Side-chain requirements for binding a minor tail protein

The site on this minor tail protein posed a mixed chemical problem. It presented a strand with backbone groups available for hydrogen bonding, flanked by nonpolar helical surfaces and scattered arginines. A partner had to pair with the strand, cover the nonpolar side chains and accommodate the positive charges. The candidate was a 92-residue minibinder.

Target sequence: MADAQLRVDGARQLRTSMRRAGIDMRELRDTHAEAARLVAARADPPRRTGRLAATIRASGTQTQAVVRAGYARVPYAPVIHWGWPARGIRAQPFLTDAAQASEPAWIELYTRHVEQILTTIEGASTP

Starting binder sequence: DKEKKEFLEWAEERVKAQEKNIKKLKEELEEDEDDEALKEMIKKAEKSVKKVKKLLKKGKKGDGEYTPYLEIMFNPGRLIILPYGFEPYKKQ

Computed backbone of the complex, before any changes:
């Protein structure tokens, strides 16, 4: 149950690279949106009725990738995800699992953006 | 009633899990105290926990609700906590 929280194991190296490049999270809105789409595409909700899966939305804010699911159509989505042991409902954390499983891919998106910025700075002069 | 009390307890367990994750991030910060992005993310996560705790207190006293949804938010170093409320059958 406690292990259903999102954990970002590879992010430390990425944060270091962003710090060295002087990149603010607010400059990465398109990258945040792309990362969210990768996670949403990876998500495999436990009942493949199409109903829960159809509610999955991905977006990027200035500072974060955001994936949402459920809304009024599937209001119990949070309970499916996190579980409810007192009610005998085990966790099936389909969004956080997708984020963890796709971490190499979305870390690479951020890494490439940082490298593009560094290349632009360094490669502006011909000699 | 009893179902509302059980839900509030469930939500409190979600907050405790997030606090544990924040603690892990603070331990990571000790290894690189110059990581300003991580410091910022920890502060935002703590603020989010405080906001959710206020919502839980309101839930104990009223029918305060939000459009229910599951949400994760991430970037390098960002911890996720779900905004949560009930109004499930009034929206189509």
């Amino acid at each position: 149950m406690a292990d259903a929280q999102l954990r970002v194991d590879g992010a430390r190296q990425l944060r270091t690279s962003m710090r060295r490049a002087g990149i603010d999270m607010r400059e990465l809105r398109d990258t945040h949106a792309e990362a969210a789409r990768l996670v949403a595409a990876r998500a495999d909700p436990p009942r493949r009725t199409g109903r829960l899966a159809a509610t999955i939305r991905a977006s990027g804010t200035q500072t974060q990738a955001v994936v949402r699911a459920g809304y009024a159509r599937v209001p119990y989505a949070p309970v499916i995800h996190w579980g409810w042991p007192a009610r005998g409902i085990r966790a099936q954390p389909f969004l956080t699992d997708a984020a963890q499983a796709s971490e190499p891919a979305w870390i690479e998106l951020y890494t490439r953006h940082v490298e593009q910025i560094l290349t632009t700075i360094e490669g502006a002069s011909t000699p | 009633d009893k179902e509302k009390k059980e839900f509030l307890e469930w939500a409190e367990e979600r907050v405790k899990a997030q606090e544990k994750n924040i603690k892990k991030l603070k331990e990571e910060l000790e290894e690189d105290e110059d990581d300003e992005a991580l410091k910022e993310m920890i502060k935002k996560a703590e603020k989010s926990v405080k906001k959710v705790k206020k919502l839980l207190k309101k839930g104990k006293k009223g029918d305060g609700e939000y459009t229910p949804y599951l949400e994760i938010m991430f970037n390098p170093g960002r911890l996720i906590i779900l905004p949560y409320g009930f109004e499930p059958y009034k929206k189509q």

All structures and binding effects were predictions from modelled interfaces, and none was measured. At the outset, binder residues 70, 72 and 74 paired with the backbone of target Ala69, Val67 and Ala65, while the binder's first helix lay against target Trp82 and Trp84. Each step was compared with the baseline, the best design up to that point.

Step 1. Aspartate in place of Glu28 did not move predicted binding. This residue of the binder's first helix had only grazed target Arg12, and the shorter acid made no lasting contact. Little appeared to depend on so marginal an interaction, and the starting design remained the baseline.

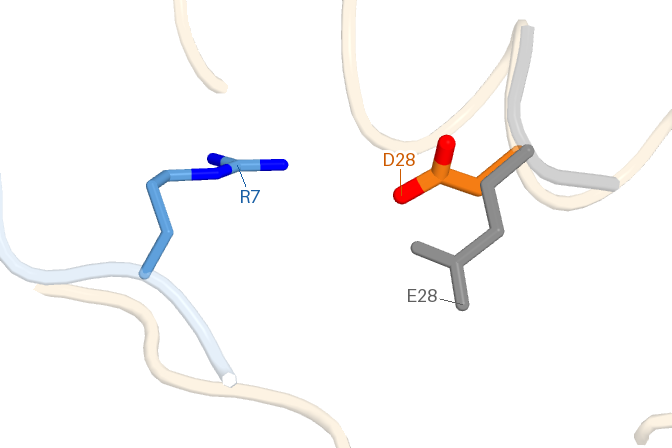
Aspartate in place of Glu28 near target Arg7, with the old binder overlaid on the new pose (old side chain gray, new orange, target residues blue). Only one of the repeated predictions is pictured each time, with dashes for its possible hydrogen bonds; a bond that most other predictions lack is treated as absent in the text.

Step 2. With isoleucine in place of Leu70 and glycine in place of Tyr84, binding was expected to stay level with the baseline. Isoleucine preserved the backbone bond to target Ala69 and the contacts with Pro78, His81, Trp82 and Leu95, suggesting that this pocket accepted either aliphatic shape. Glycine gave up the second strand's contact with target Pro78. Neither mutation was kept.

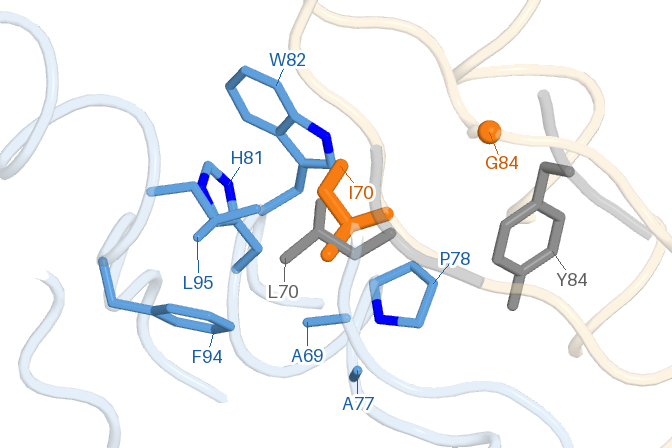
Isoleucine in place of Leu70 and glycine in place of Tyr84, with target Ala69, Pro78, His81, Trp82 and Leu95 among the residues drawn.

Step 3. Given valine in place of Leu38 and histidine in place of Ile72, the modelled binder held the target about as firmly. It sat differently, however. Val38, in the second helix, brushed target Arg15, while His72 lost the backbone bond to target Val67 and the nonpolar contacts with Val67 and Leu95. The level result therefore did not show that histidine suited the original arrangement, and the baseline stood.

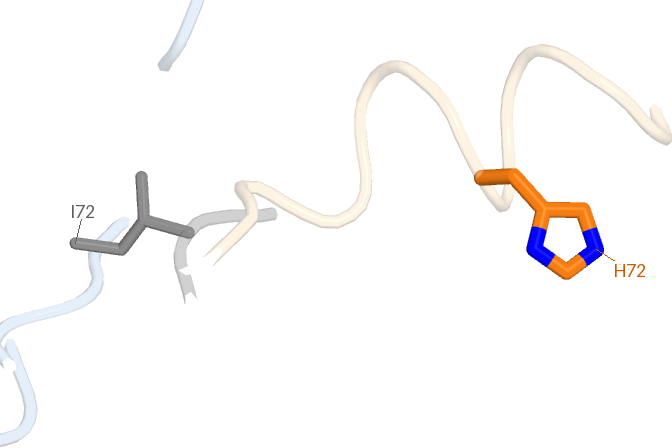
Histidine in place of Ile72, with the old binder overlaid on the new pose and no target residue near enough to draw.

Step 4. Glutamine in place of Glu71 left the predicted hold neither tighter nor looser. This strand residue still lay against target Val66 and Arg68, with a hydrogen bond to Arg68 replacing the salt bridge. A negative charge thus seemed dispensable here. The mutation was not retained.

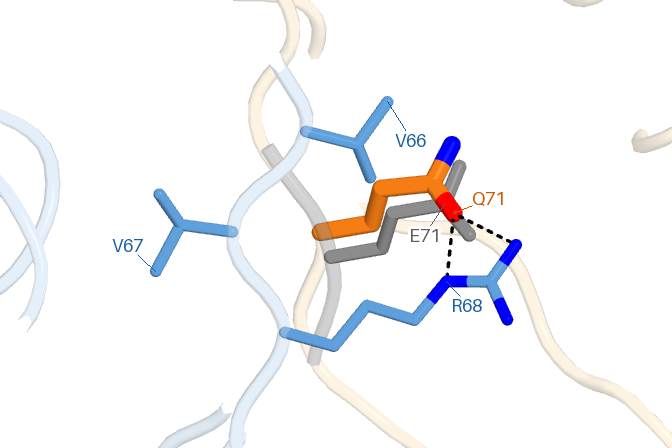
Glutamine in place of Glu71, beside target Val66, Val67 and Arg68.

Step 5. Introduced into the binder, leucine in place of Ile72 improved the computed affinity. Leucine kept the backbone bond and side-chain contact with target Val67 but no longer reached Leu95. Elsewhere, binder Ala37 met target Thr63, and binder Leu70 left target Trp82. Moving the branch point outward may have let the strand settle more comfortably, although the contacts gave no clear explanation. Leu72 entered the baseline.

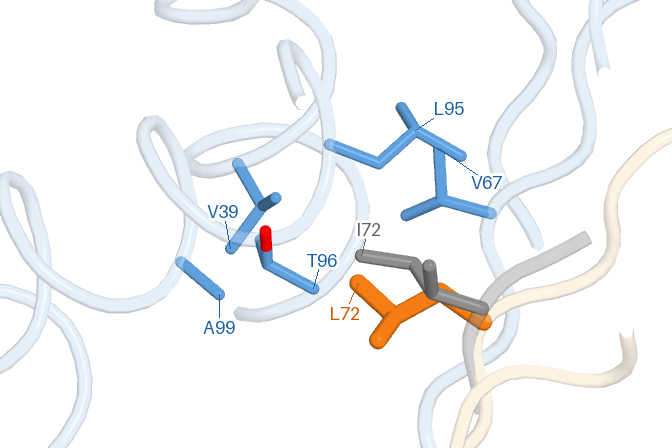
Leucine in place of Ile72, amid target Val39, Val67, Leu95, Thr96 and Ala99.

Step 6. The variant with methionine in place of Pro76 was predicted to be a worse binder than the baseline. Proline, in the loop after the first strand, had rested against target Leu14, Met25 and Tyr110. Methionine instead made a backbone hydrogen bond to target Trp82 as the binder moved, and the second helix lost contacts with target Thr63 and Gln64. The rigid ring had probably shaped the loop to fit its nonpolar patch. Proline was retained.

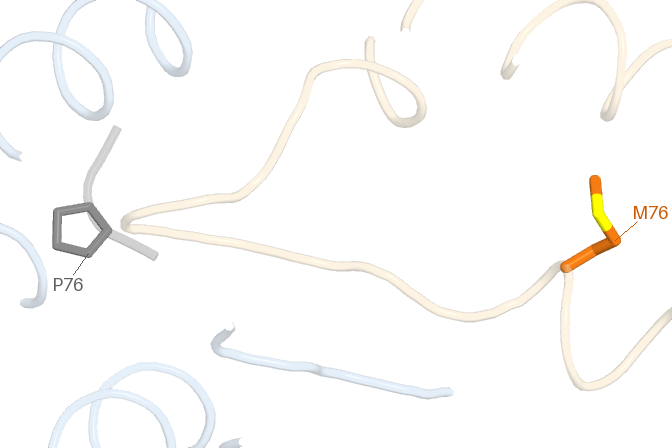
Methionine in place of Pro76, with the old binder overlaid on the new pose and no target residue within drawing range.

Step 7. Aspartate in place of Glu33, together with methionine in place of Leu70, made no appreciable difference to predicted binding. Loop position 33 stayed clear of the target with either acid. Met70 kept the backbone bond to target Ala69 and occupied much the same pocket, gaining Trp82 and losing Phe94. The pocket again appeared tolerant of a sizeable nonpolar side chain. Neither mutation was carried forward.

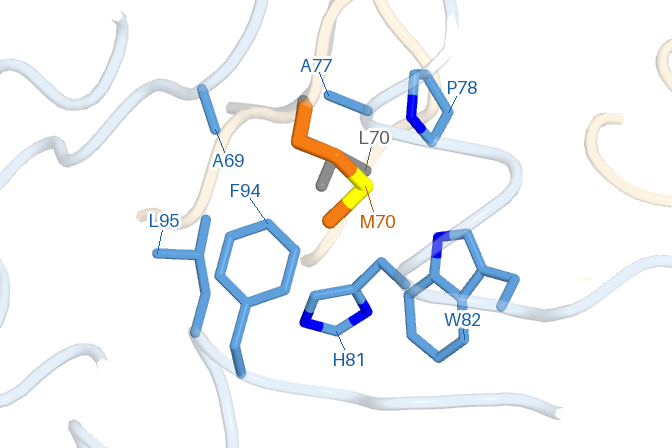
Methionine in place of Leu70, surrounded by target Ala69, Ala77, Pro78, His81, Trp82, Phe94 and Leu95.

Step 8. With aspartate in place of Ile81, binding was expected to remain at the baseline level. Isoleucine, on the second strand, had touched target Trp82, Leu95 and Thr96, whereas aspartate touched only Trp82. New contacts elsewhere, including binder Pro76 with target Met18 and a backbone bond from binder Gly77 to target Arg15, may have offset this and other losses. The baseline was unchanged.

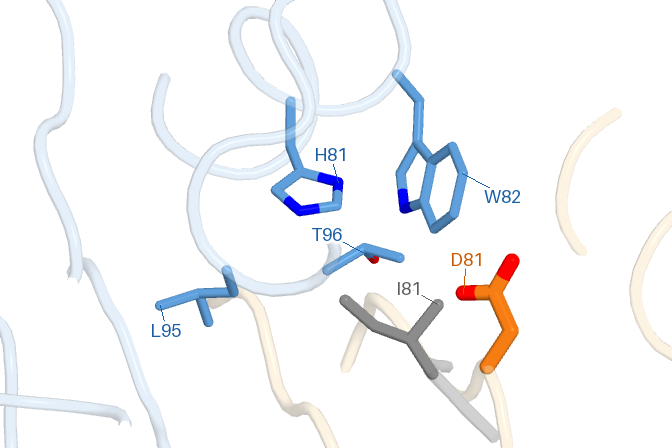
Aspartate in place of Ile81, near target His81, Trp82, Leu95 and Thr96.

Step 9. Carrying glutamate in place of Phe86, the binder was predicted to hold the target more firmly. The phenylalanine, on the second strand, had not engaged the target. Glutamate lay against target Trp82, which binder Tyr84 now also reached, while binder Thr67 lost target Ala72. No new salt bridge appeared, so the benefit may have come from better coverage of the tryptophan. Glu86 joined Leu72 in the baseline.

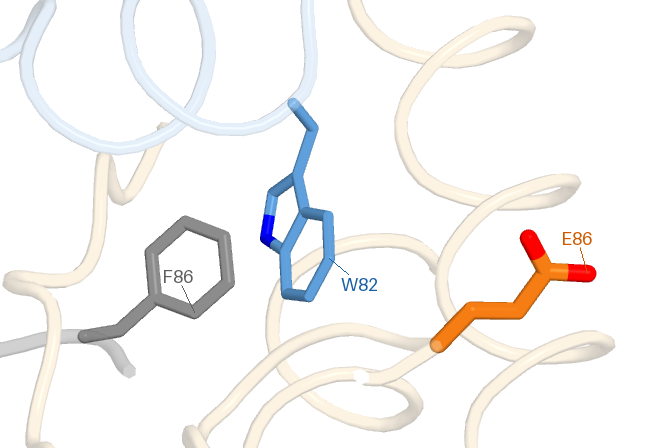
Glutamate in place of Phe86 beside target Trp82, with the old binder overlaid on the new pose.

Step 10. Serine in place of Leu70 made the predicted hold far looser. Leucine had bonded to the backbone of target Ala69 and filled the pocket of Ala77, Pro78, His81, Phe94 and Leu95. Serine maintained none of this, and the binder was displaced. Since isoleucine and methionine had been tolerated, nonpolar bulk seemed to be the requirement. Leu70 stayed.

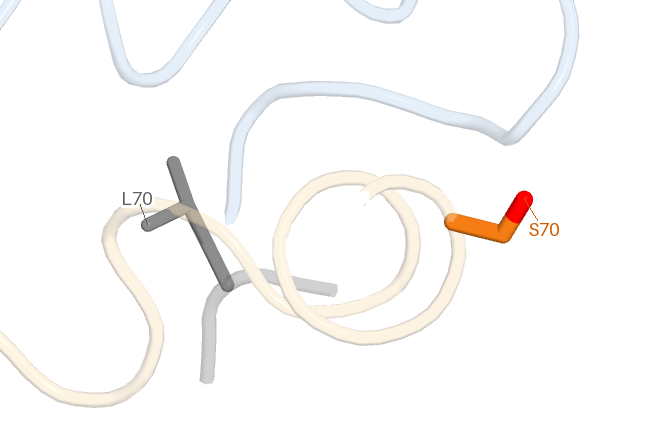
Serine in place of Leu70, with the old binder overlaid on the new pose and no target residue close enough to show.

Step 11. Histidine in place of Glu71, combined with methionine in place of Pro83, raised the computed affinity. Histidine remained against target Val66 and Arg68 without the salt bridge. Pro83 had contributed no contact from the second strand, but methionine reached target Pro78 and Trp82, as binder Tyr84 withdrew from both. A flexible nonpolar chain plausibly suited those rings, though neither mutation could be credited separately. Both entered the baseline.

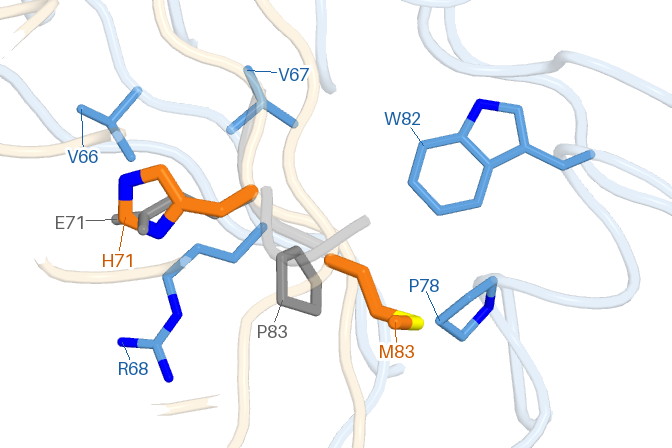
Histidine in place of Glu71 and methionine in place of Pro83, with target Val66, Val67, Arg68, Pro78 and Trp82.

Step 12. The variant with valine in place of Phe7 was predicted to bind less well than the baseline. Phenylalanine, in the first helix, had leaned on target Trp84, whereas valine only skimmed Pro75, Val79 and Trp84. It was probably too short to replace the contact between aromatic rings, and it was discarded.

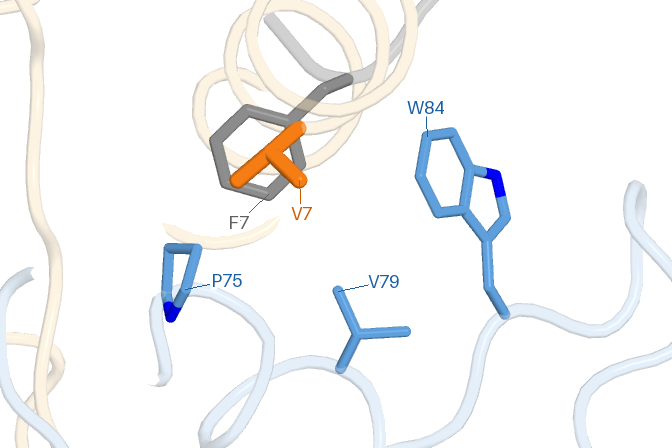
Valine in place of Phe7, facing target Pro75, Val79 and Trp84.

Step 13. Glutamine in place of His71, along with leucine in place of Pro76, severely impaired predicted binding. The binder adopted another orientation, in which Gln71 had left target Val66 and Arg68. Leu76 lacked proline's contacts with target Leu14, Met25 and Tyr110 and its backbone bond to Arg15, merely brushing Pro78 and Trp82. Steps 4 and 6 made the loss of proline the likelier cause, but this pair could not establish that. The baseline stood.

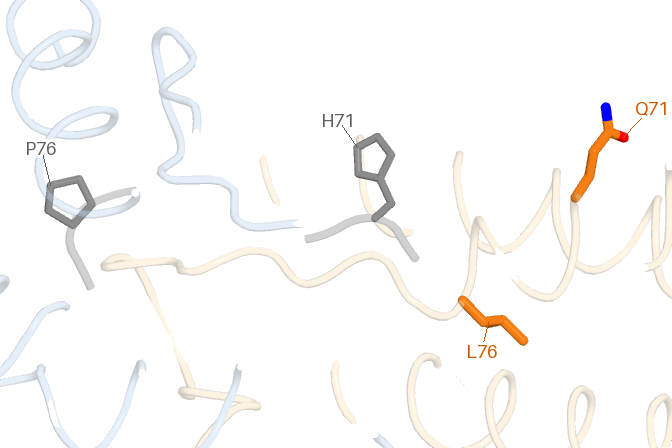
Leucine in place of Pro76 and glutamine in place of His71, with the old binder overlaid on the new pose and no target residue near enough to draw.

Step 14. With serine in place of Phe74, binding was expected to fall far below the baseline. The phenyl ring had nestled among target Ala35, Ala36, Val39, Ala65 and Trp106. Serine kept only Ala65, including the backbone bond, and binder Ala37 lost target Thr63 and Gln64. Strand pairing apparently could not compensate for a vacated hydrophobic pocket. Phe74 was retained.

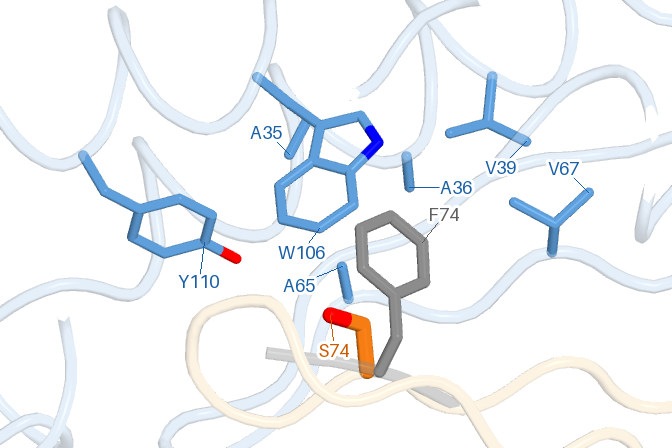
Serine in place of Phe74, with target Ala35, Ala36, Val39, Ala65 and Trp106 among the residues drawn.

Step 15. Bearing phenylalanine in place of Thr67, the modelled binder held the target much less firmly. Threonine, early in the first strand, had touched target Ala72. Phenylalanine found no stable partner, and the binder slid, weakening the engagement of its Leu70 with target Ala69. The ring may have been too bulky for this end of the paired strands. The mutation was dropped.

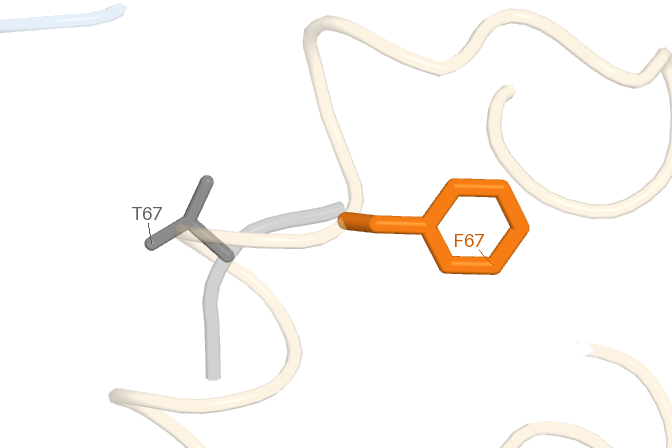
Phenylalanine in place of Thr67, with the old binder overlaid on the new pose and no target residue within drawing range.

Step 16. Isoleucine in place of both Leu25 and Phe74 loosened the predicted hold. Position 25, in the first helix, lay away from the target in both forms. Ile74 kept the backbone bond to target Ala65, but its side chain reached only Trp106. Partial filling of the pocket would fit a milder penalty than serine's, although a contribution from Ile25 could not be excluded. Neither mutation was kept.

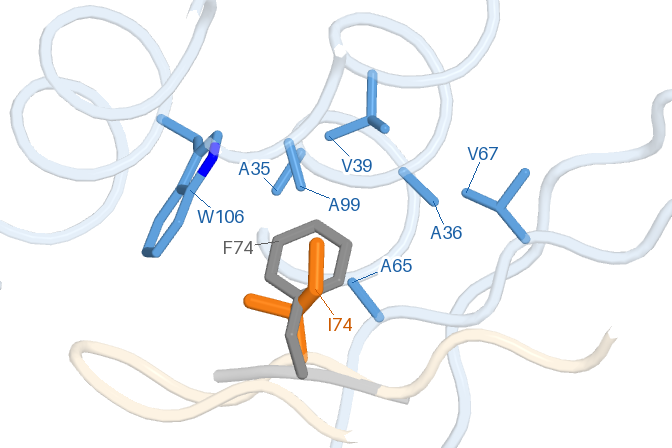
Isoleucine in place of Phe74, with target Ala35, Ala36, Val39, Ala65 and Trp106 among its drawn neighbours.

Step 17. Phenylalanine in place of Arg14 compromised the computed affinity. Like arginine, it lay against target Trp82 from the first helix, and it also reached target Met1. However, binder Phe7 lost target Trp84, and binder Arg78 came near the similarly charged target Arg7. These changes, or the loss of a cation beside the tryptophan ring, may have outweighed the added contact. Arg14 was retained.

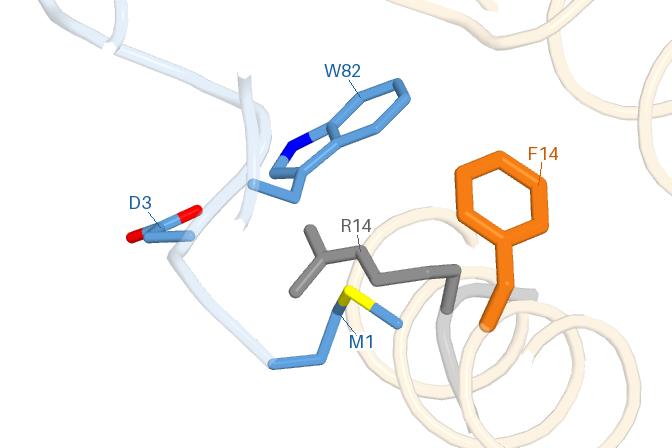
Phenylalanine in place of Arg14, near target Met1, Asp3 and Trp82.

The best design was therefore that of step 11, carrying His71, Leu72, Met83 and Glu86. Its interface was modelled with confidence, and it was predicted to bind far better than the starting design.

Final binder sequence: DKEKKEFLEWAEERVKAQEKNIKKLKEELEEDEDDEALKEMIKKAEKSVKKVKKLLKKGKKGDGEYTPYLHLMFNPGRLIILMYGEEPYKKQ

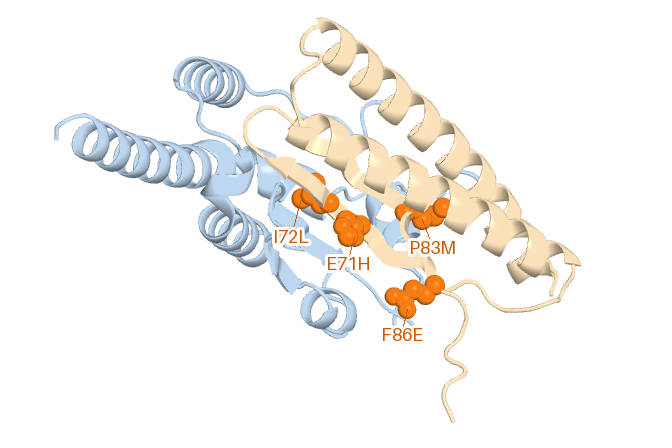
The final complex, with the target in pale blue, the binder in pale orange and the side chains that differ from the start as orange spheres.

Overall, the predictions favored a binder strand paired with target Ala65, Val67 and Ala69 and anchored by nonpolar side chains. Binder position 70 needed a substantial hydrophobic residue, with leucine, isoleucine and methionine all accommodated. Position 72 favored leucine over isoleucine, position 74 a phenyl ring beside target Trp106, and position 76 proline against target Leu14, Met25 and Tyr110. Position 71 did not require an acid, despite facing target Arg68.

Around target Trp82 and Trp84, the predictions favored binder Phe7 and Arg14, alongside Trp10, which was never varied. They also favored Met83, tested only together with His71, and glutamate at 86, although its direct contact did not persist in the final model. The changes to avoid were small polar residues at 70 or 74, replacement of Pro76, a shorter side chain at 7, and phenylalanine at 14 or 67.